Scientist: How does this 77-residue minibinder sit on its target, a DUF695 domain-containing protein from Flavobacterium?

Target: MWFSKKHREPINPFSYHESGFSFNEEHINWNDIRRVIAFKEDLITVDCIYITIELETDEYFSIHEDTPWYDEFMKKLEENIQISQTWFSDVAFPPFERNETVIYDKSKITFNQ

Starting design: GKHLYASDIDLYSLEGLVRQFIRDVEEAEEFRENYENLDDYEKAKLERIEARIAKFAEFMAENPEEVAETIEEMLAQ

Predicted structure:
Amino acid sequence: MWFSKKHREPINPFSYHESGFSFNEEHINWNDIRRVIAFKEDLITVDCIYITIELETDEYFSIHEDTPWYDEFMKKLEENIQISQTWFSDVAFPPFERNETVIYDKSKITFNQ
Amino acid sequence: GKHLYASDIDLYSLEGLVRQFIRDVEEAEEFRENYENLDDYEKAKLERIEARIAKFAEFMAENPEEVAETIEEMLAQ
């Protein structure tokens, strides 16, 4: 199809482990994730969802919804930490607004037991 | 601190926006054909896709020659 992206399967830079995930040579433990923040950027005709992971070490990892491996990454994230069950609706609507939302906060989960 | 990005986050060209529009139209059509079978998440996703389609229509109405030129270039590829 002339409007379809020519799809070449790039090498997947992610690998997943019980303790965390790796992106290229970098490993991030699930237990080192302090917060996950979701928001949208206005890219003219696309309000793209960005996910930023904030680590206990004040380091950050970001991915956006149009990244090829995004769906699997979000699934693994949701399986391993308590991401807000309503995060998508909270971020996605209303359209074309930033809607910055903390969708996971480790400090709040620890105190609810 | 260090900030890692899984991909280049800041690059949408006009060609990229046109490609996204085409994907959005195709996906919206698929959702609409099966609307009765969509769960709440899928319905929300459809609503969002339709907002993007509408936004592109506005952009195209304001920039018709640029969009047409881009489409012609994509067809020549």

Colleague: Its opening loop pairs backbone to backbone with the target strand carrying Y60 and S62. Helices 1 and 2 meet the target's I44–V46 loop, and helix 2 also reaches target F88, F93, P95 and F96. All structures and binding changes here are computed, not measured.

Scientist: As a first step, does the D10→S, M60→Q variant hold onto the target as well as before?

Colleague: Yes, and it is predicted to hold even better. Neither position has a steady target contact before or after, so contacts don't explain the gain. Both swaps carry forward.

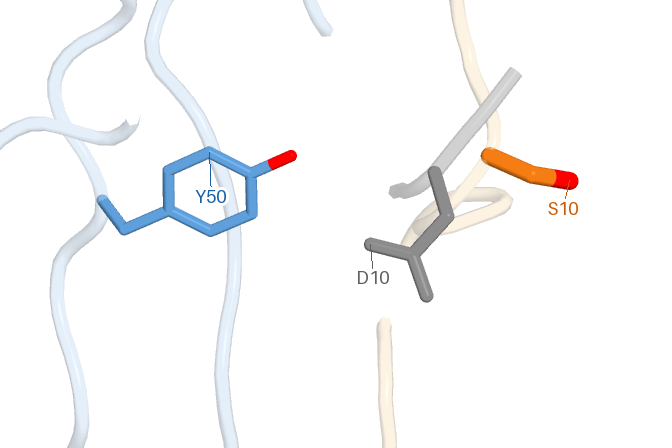
D10→S near target Y50, with the old side chain gray, the new one orange and target residues blue. Each close-up shows one of several predicted models, with close polar atoms joined by dashes; some don't hold up in repeat predictions, and the text doesn't count them.

Scientist: Do L17→K and F59→M weaken the best design so far?

Colleague: Yes, predicted binding is far weaker. Both positions lose their packing on target I44: the lysine meets target V46 instead, and the methionine keeps only T45. Uncovering that hydrophobic isoleucine may be costly. Both swaps are dropped.

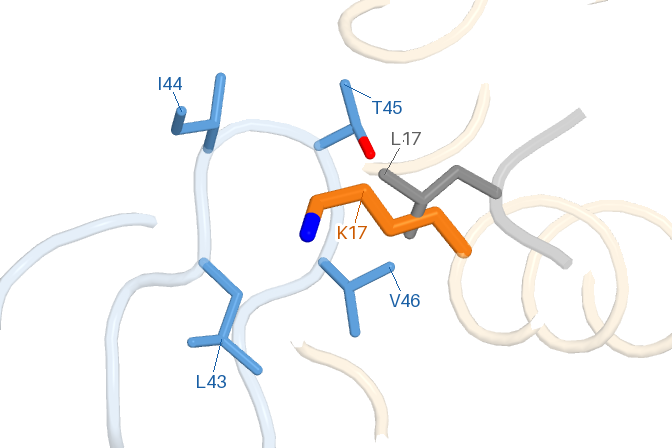
L17→K beside target L43, I44, T45 and V46.

Scientist: With I9→A, R48→Y and A51→E, is the binder stronger or weaker?

Colleague: Neither; predicted binding is comparable, so none is kept. The arginine's salt bridges to target D47 and E65 go, but tyrosine hydrogen-bonds to E65 and rests against target F88 and A92, perhaps compensating. Binder position 51 keeps its partners, and 9 has no steady contact in this comparison.

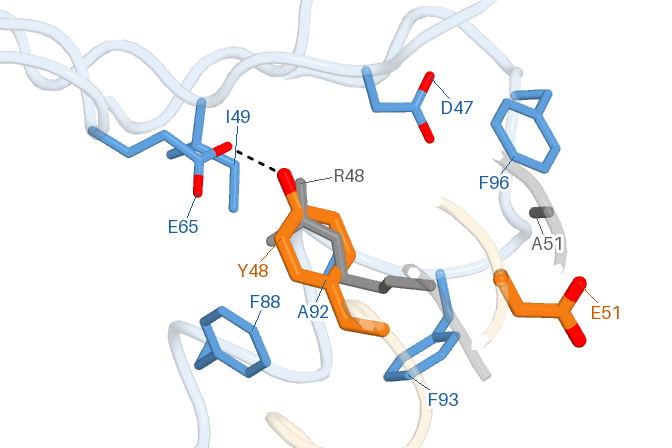
R48→Y and A51→E among target D47, E65, F88, A92 and F96.

Scientist: Do L17→I and R48→Q damage the interface?

Colleague: Yes, binding is expected to suffer badly. The isoleucine still covers target I44, but glutamine replaces the arginine's salt bridges, backbone hydrogen bond and packing with just a hydrogen bond to target E65. That seems the likelier cause, though the swaps come together.

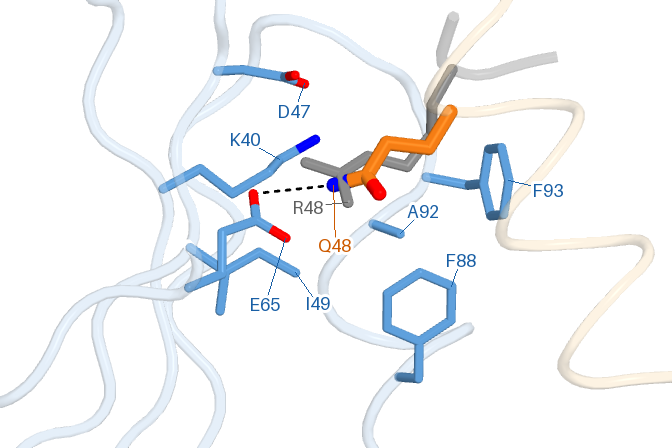
R48→Q with target D47, I49, E65 and F93.

Scientist: Give me a call on H3→M, L17→Q and Q20→F: keep, cut or indifferent?

Colleague: Cut; modelled binding worsens. Binder Q17 trades packing on target I44 for hydrogen bonds to that loop, and binder F20 adds contact with target D66. However, binder positions 3 and 4 lose their hydrogen bonds to target S62, which may loosen the strand pairing.

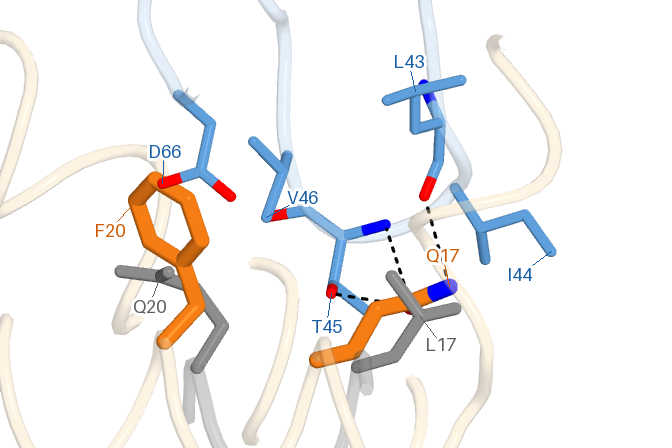
L17→Q and Q20→F near target L43, I44, T45, V46 and D66.

Scientist: Is A6→W with K55→W a gain or a loss?

Colleague: A large predicted loss, with no reliable placement of the binder. Its A6 nestles among target F14, F23, F61 and I63, where tryptophan plausibly has no room, although the other swap could contribute.

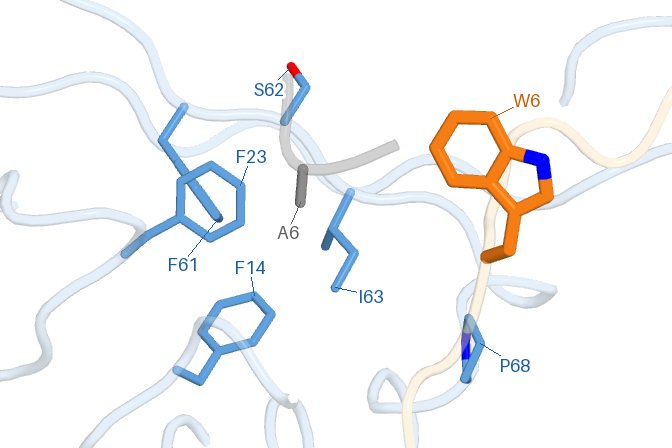
A6→W laid onto the earlier design's pose, among target F14, F23, F61 and I63.

Scientist: Does the I9→M, F59→Y variant hold on as well as the best design so far?

Colleague: Yes, just as well in the prediction, so neither swap is adopted. The methionine only grazes target Y50, while tyrosine preserves an aromatic ring against target I44 and T45.

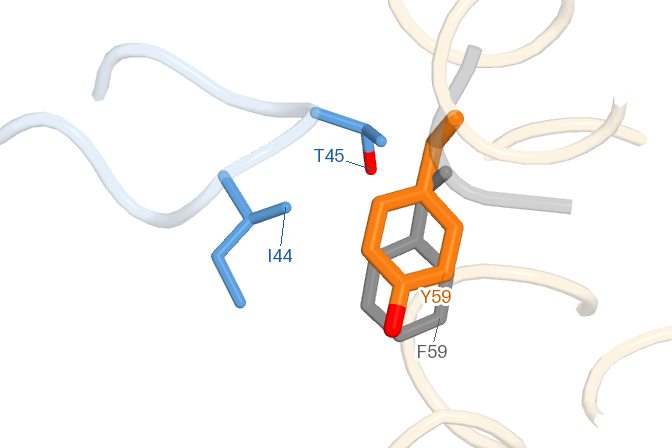
F59→Y beside target I44 and T45.

Scientist: Do L11→H, E47→D and F59→W make a weaker binder?

Colleague: Not weaker, just equivalent as modelled. Tryptophan also covers target I44 and T45, and aspartate still meets target F93. The histidine gives up leucine's contact with target D66, with no apparent net cost. The design stays as it is.

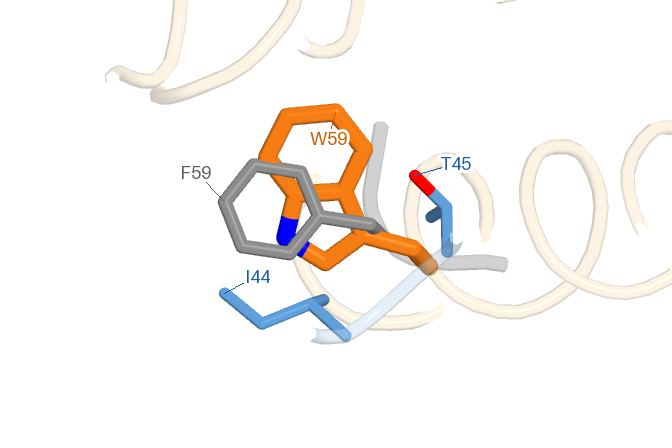
F59→W beside target I44 and T45.

Scientist: Would you call the result of Y41→W and R48→N stronger or weaker?

Colleague: Much weaker, by prediction. Tryptophan keeps tyrosine's contact with target F88, but the short asparagine merely brushes target A92 and P95. Losing the arginine's salt bridges and packing, with so little in return, probably matters most.

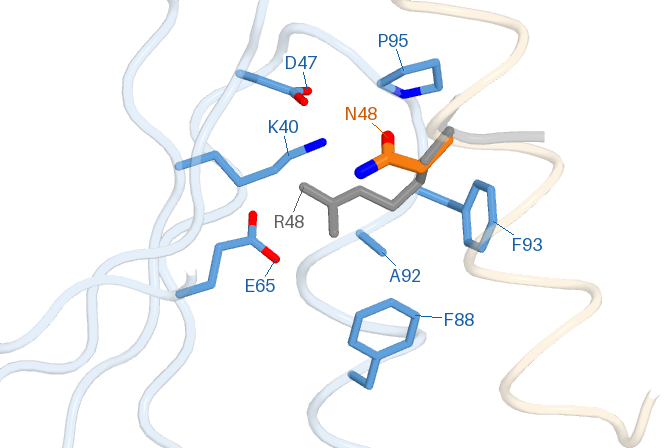
R48→N among target D47, E65, A92, F93 and P95.

Scientist: Do R52→Q and K55→R harm the interface?

Colleague: No, they are expected to benefit binding. The glutamine adds a hydrogen bond to the backbone of target D47. The arginine forms a salt bridge with target D42 and hydrogen-bonds to the backbone of target I44, as its broad guanidinium group allows. Both keep their packing, and together they seem to outweigh binder R48's lost salt bridge to target D47. This becomes the best design so far.

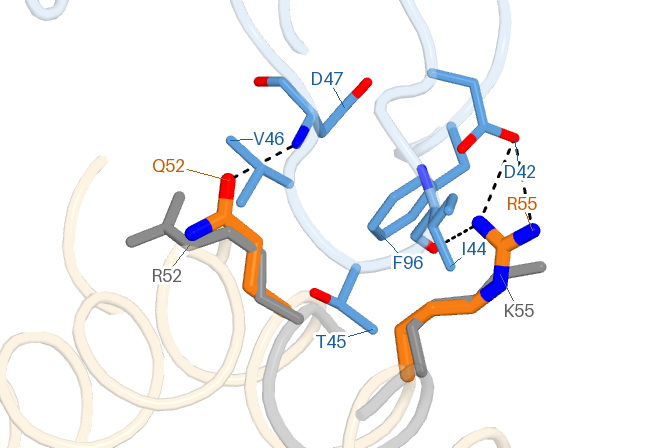
R52→Q and K55→R with target D42, I44, D47 and F96.

Scientist: Keep, cut or indifferent on S10→D, R48→Y and R55→K?

Colleague: Cut; computed binding worsens sharply. Lysine loses the bonds to target D42 and I44, while binder position 10 still has no steady contact. Tyrosine at 48 is tolerated in an earlier combination, so undoing two accepted swaps may be the trouble, but this step cannot separate them.

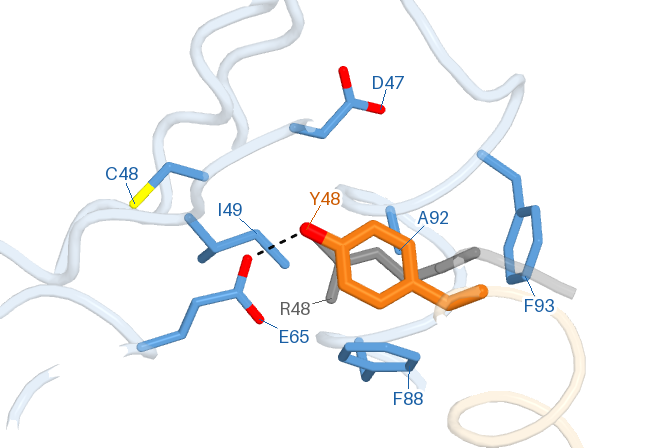
R48→Y among target D47, I49, E65, F88 and A92.

Scientist: Are G1→K, H3→S and F59→E a gain or a loss?

Colleague: Seemingly a heavy loss in predicted binding, and the binder's position becomes uncertain. The swaps remove a histidine that meets target Y60 and S62, and put a charge where a ring covers target I44. Either could hurt.

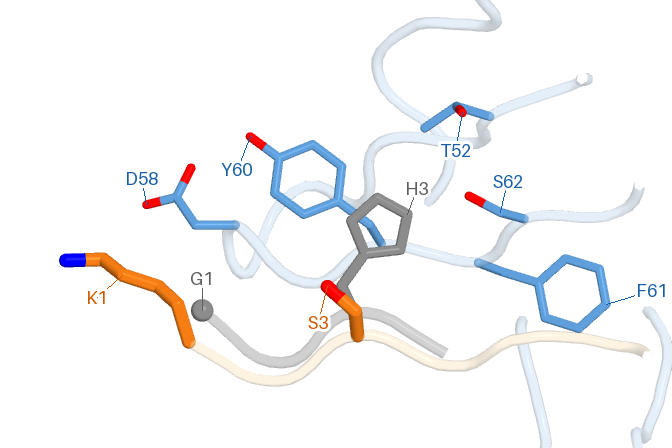
H3→S and G1→K near target D58, Y60 and S62.

Scientist: With L4→W, R55→V and F59→H, does the binder hold on as well?

Colleague: No, it is predicted to hold far less well. Tryptophan touches more of the target, including L55, E59 and F61, and histidine stays on target I44 and T45. But valine cannot make the arginine's polar bonds, and histidine is less hydrophobic than phenylalanine, which may explain the drop.

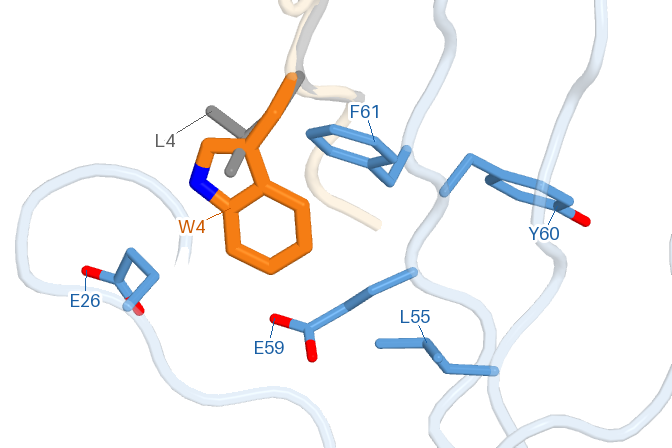
L4→W among target E26, L55, E59, Y60 and F61.

Scientist: Do I9→L and F56→I weaken binding?

Colleague: Yes, greatly in the prediction, which yields no dependable arrangement. Beforehand, binder I9 lies against target L43, Y50 and H64, and binder F56 against target T45. Both replacements remain hydrophobic, so shape may matter at one or both sites.

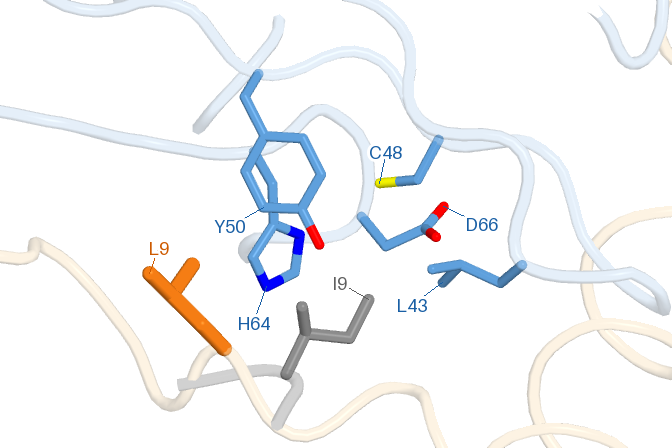
I9→L near target L43, Y50 and H64.

Scientist: Stronger or weaker with Y5→H, E47→D and R55→E?

Colleague: Far weaker as computed, and the new contacts are too uncertain to read. Glutamate at 55 would put a negative charge near target D42, the arginine's former partner. Repulsion is plausible, though changing binder Y5, which rests on target S62, could also count.

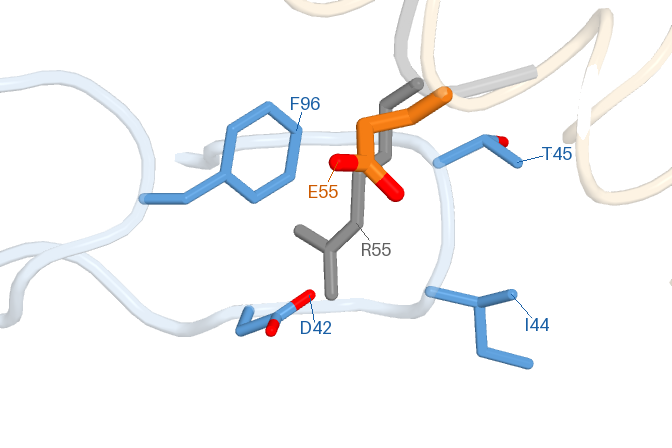
R55→E with target D42, I44, T45 and F96.

Scientist: Do K2→M, A44→I and F56→S damage the interface?

Colleague: Yes, binding is expected to suffer severely. Methionine forfeits a salt bridge to target E26, and isoleucine exchanges target F93 for S89. Serine still touches target T45, but binder L17 loses target I44 and binder F59 loses target T45. Removing the ring at 56 may unsettle that cluster.

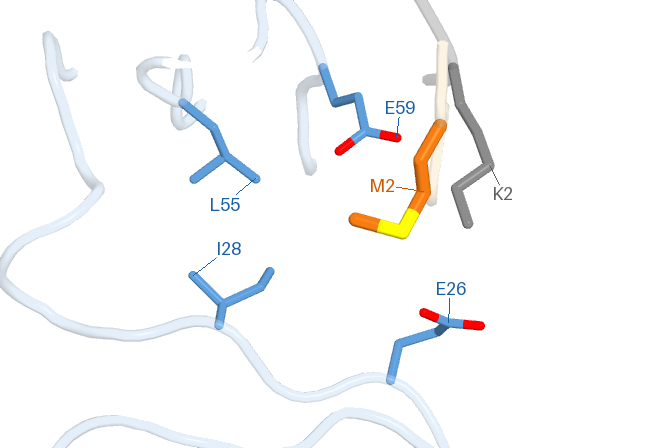
K2→M near target E26, I28, L55 and E59.

Scientist: What is your call on E47→K, R48→V and A51→I: keep, cut or indifferent?

Colleague: Keep; predicted binding improves. Valine gives up the arginine's polar bonds but stays against target F88 and F93. Isoleucine spans target P95 and F96, and lysine retains the contact with target F93. Branched hydrophobic side chains seem to suit this aromatic patch, although no single swap can take the credit.

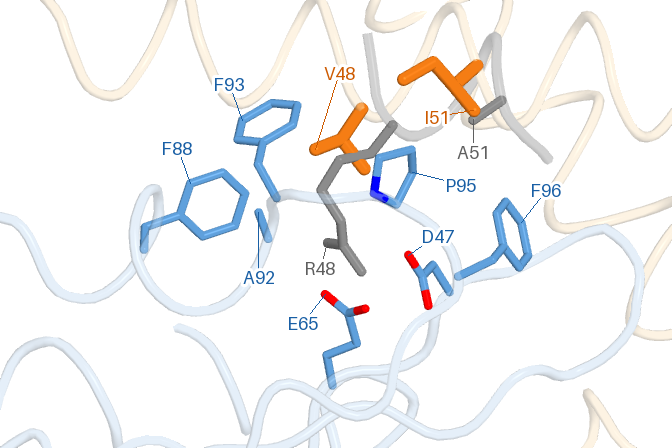
R48→V and A51→I among target F88, F93, P95 and F96.

Scientist: Which design is best overall?

Colleague: The one carrying D10→S, E47→K, R48→V, A51→I, R52→Q, K55→R and M60→Q. It is predicted to bind far better than the start, with a confidently modelled interface.

Final design: GKHLYASDISLYSLEGLVRQFIRDVEEAEEFRENYENLDDYEKAKLKVIEIQIARFAEFQAENPEEVAETIEEMLAQ

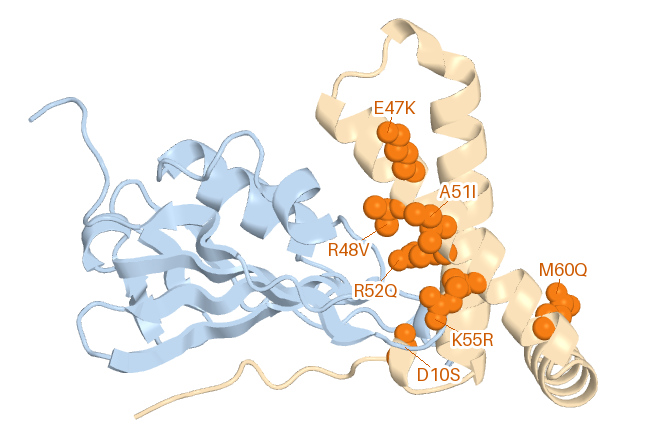
The final complex, with the target pale blue, the binder pale orange and side chains that differ from the start as orange spheres.

Scientist: What does this target want from a binder?

Colleague: The predictions favor hydrophobic cover from helix 2 over target F88, F93, P95 and F96, supplied by binder Y41, A44, V48 and I51. Position 48 need not be charged: arginine, valine and, in one combination, tyrosine all serve, whereas variants with poorly packed glutamine or asparagine fare badly.

Along target D42–D47, they favor arginine at binder position 55 and glutamine at 52, which reach the target backbone, alongside binder L17, F56 and phenylalanine, tyrosine or tryptophan at 59. In the binder's opening loop, they favor keeping A6 small, with I9 and S10 meeting target D66 in the final model.

Since the swaps come in groups, the cautions are inferences: avoid bulk at binder position 6, polar or charged residues at 17, an acid at 55 or 59, and losing the ring at 56.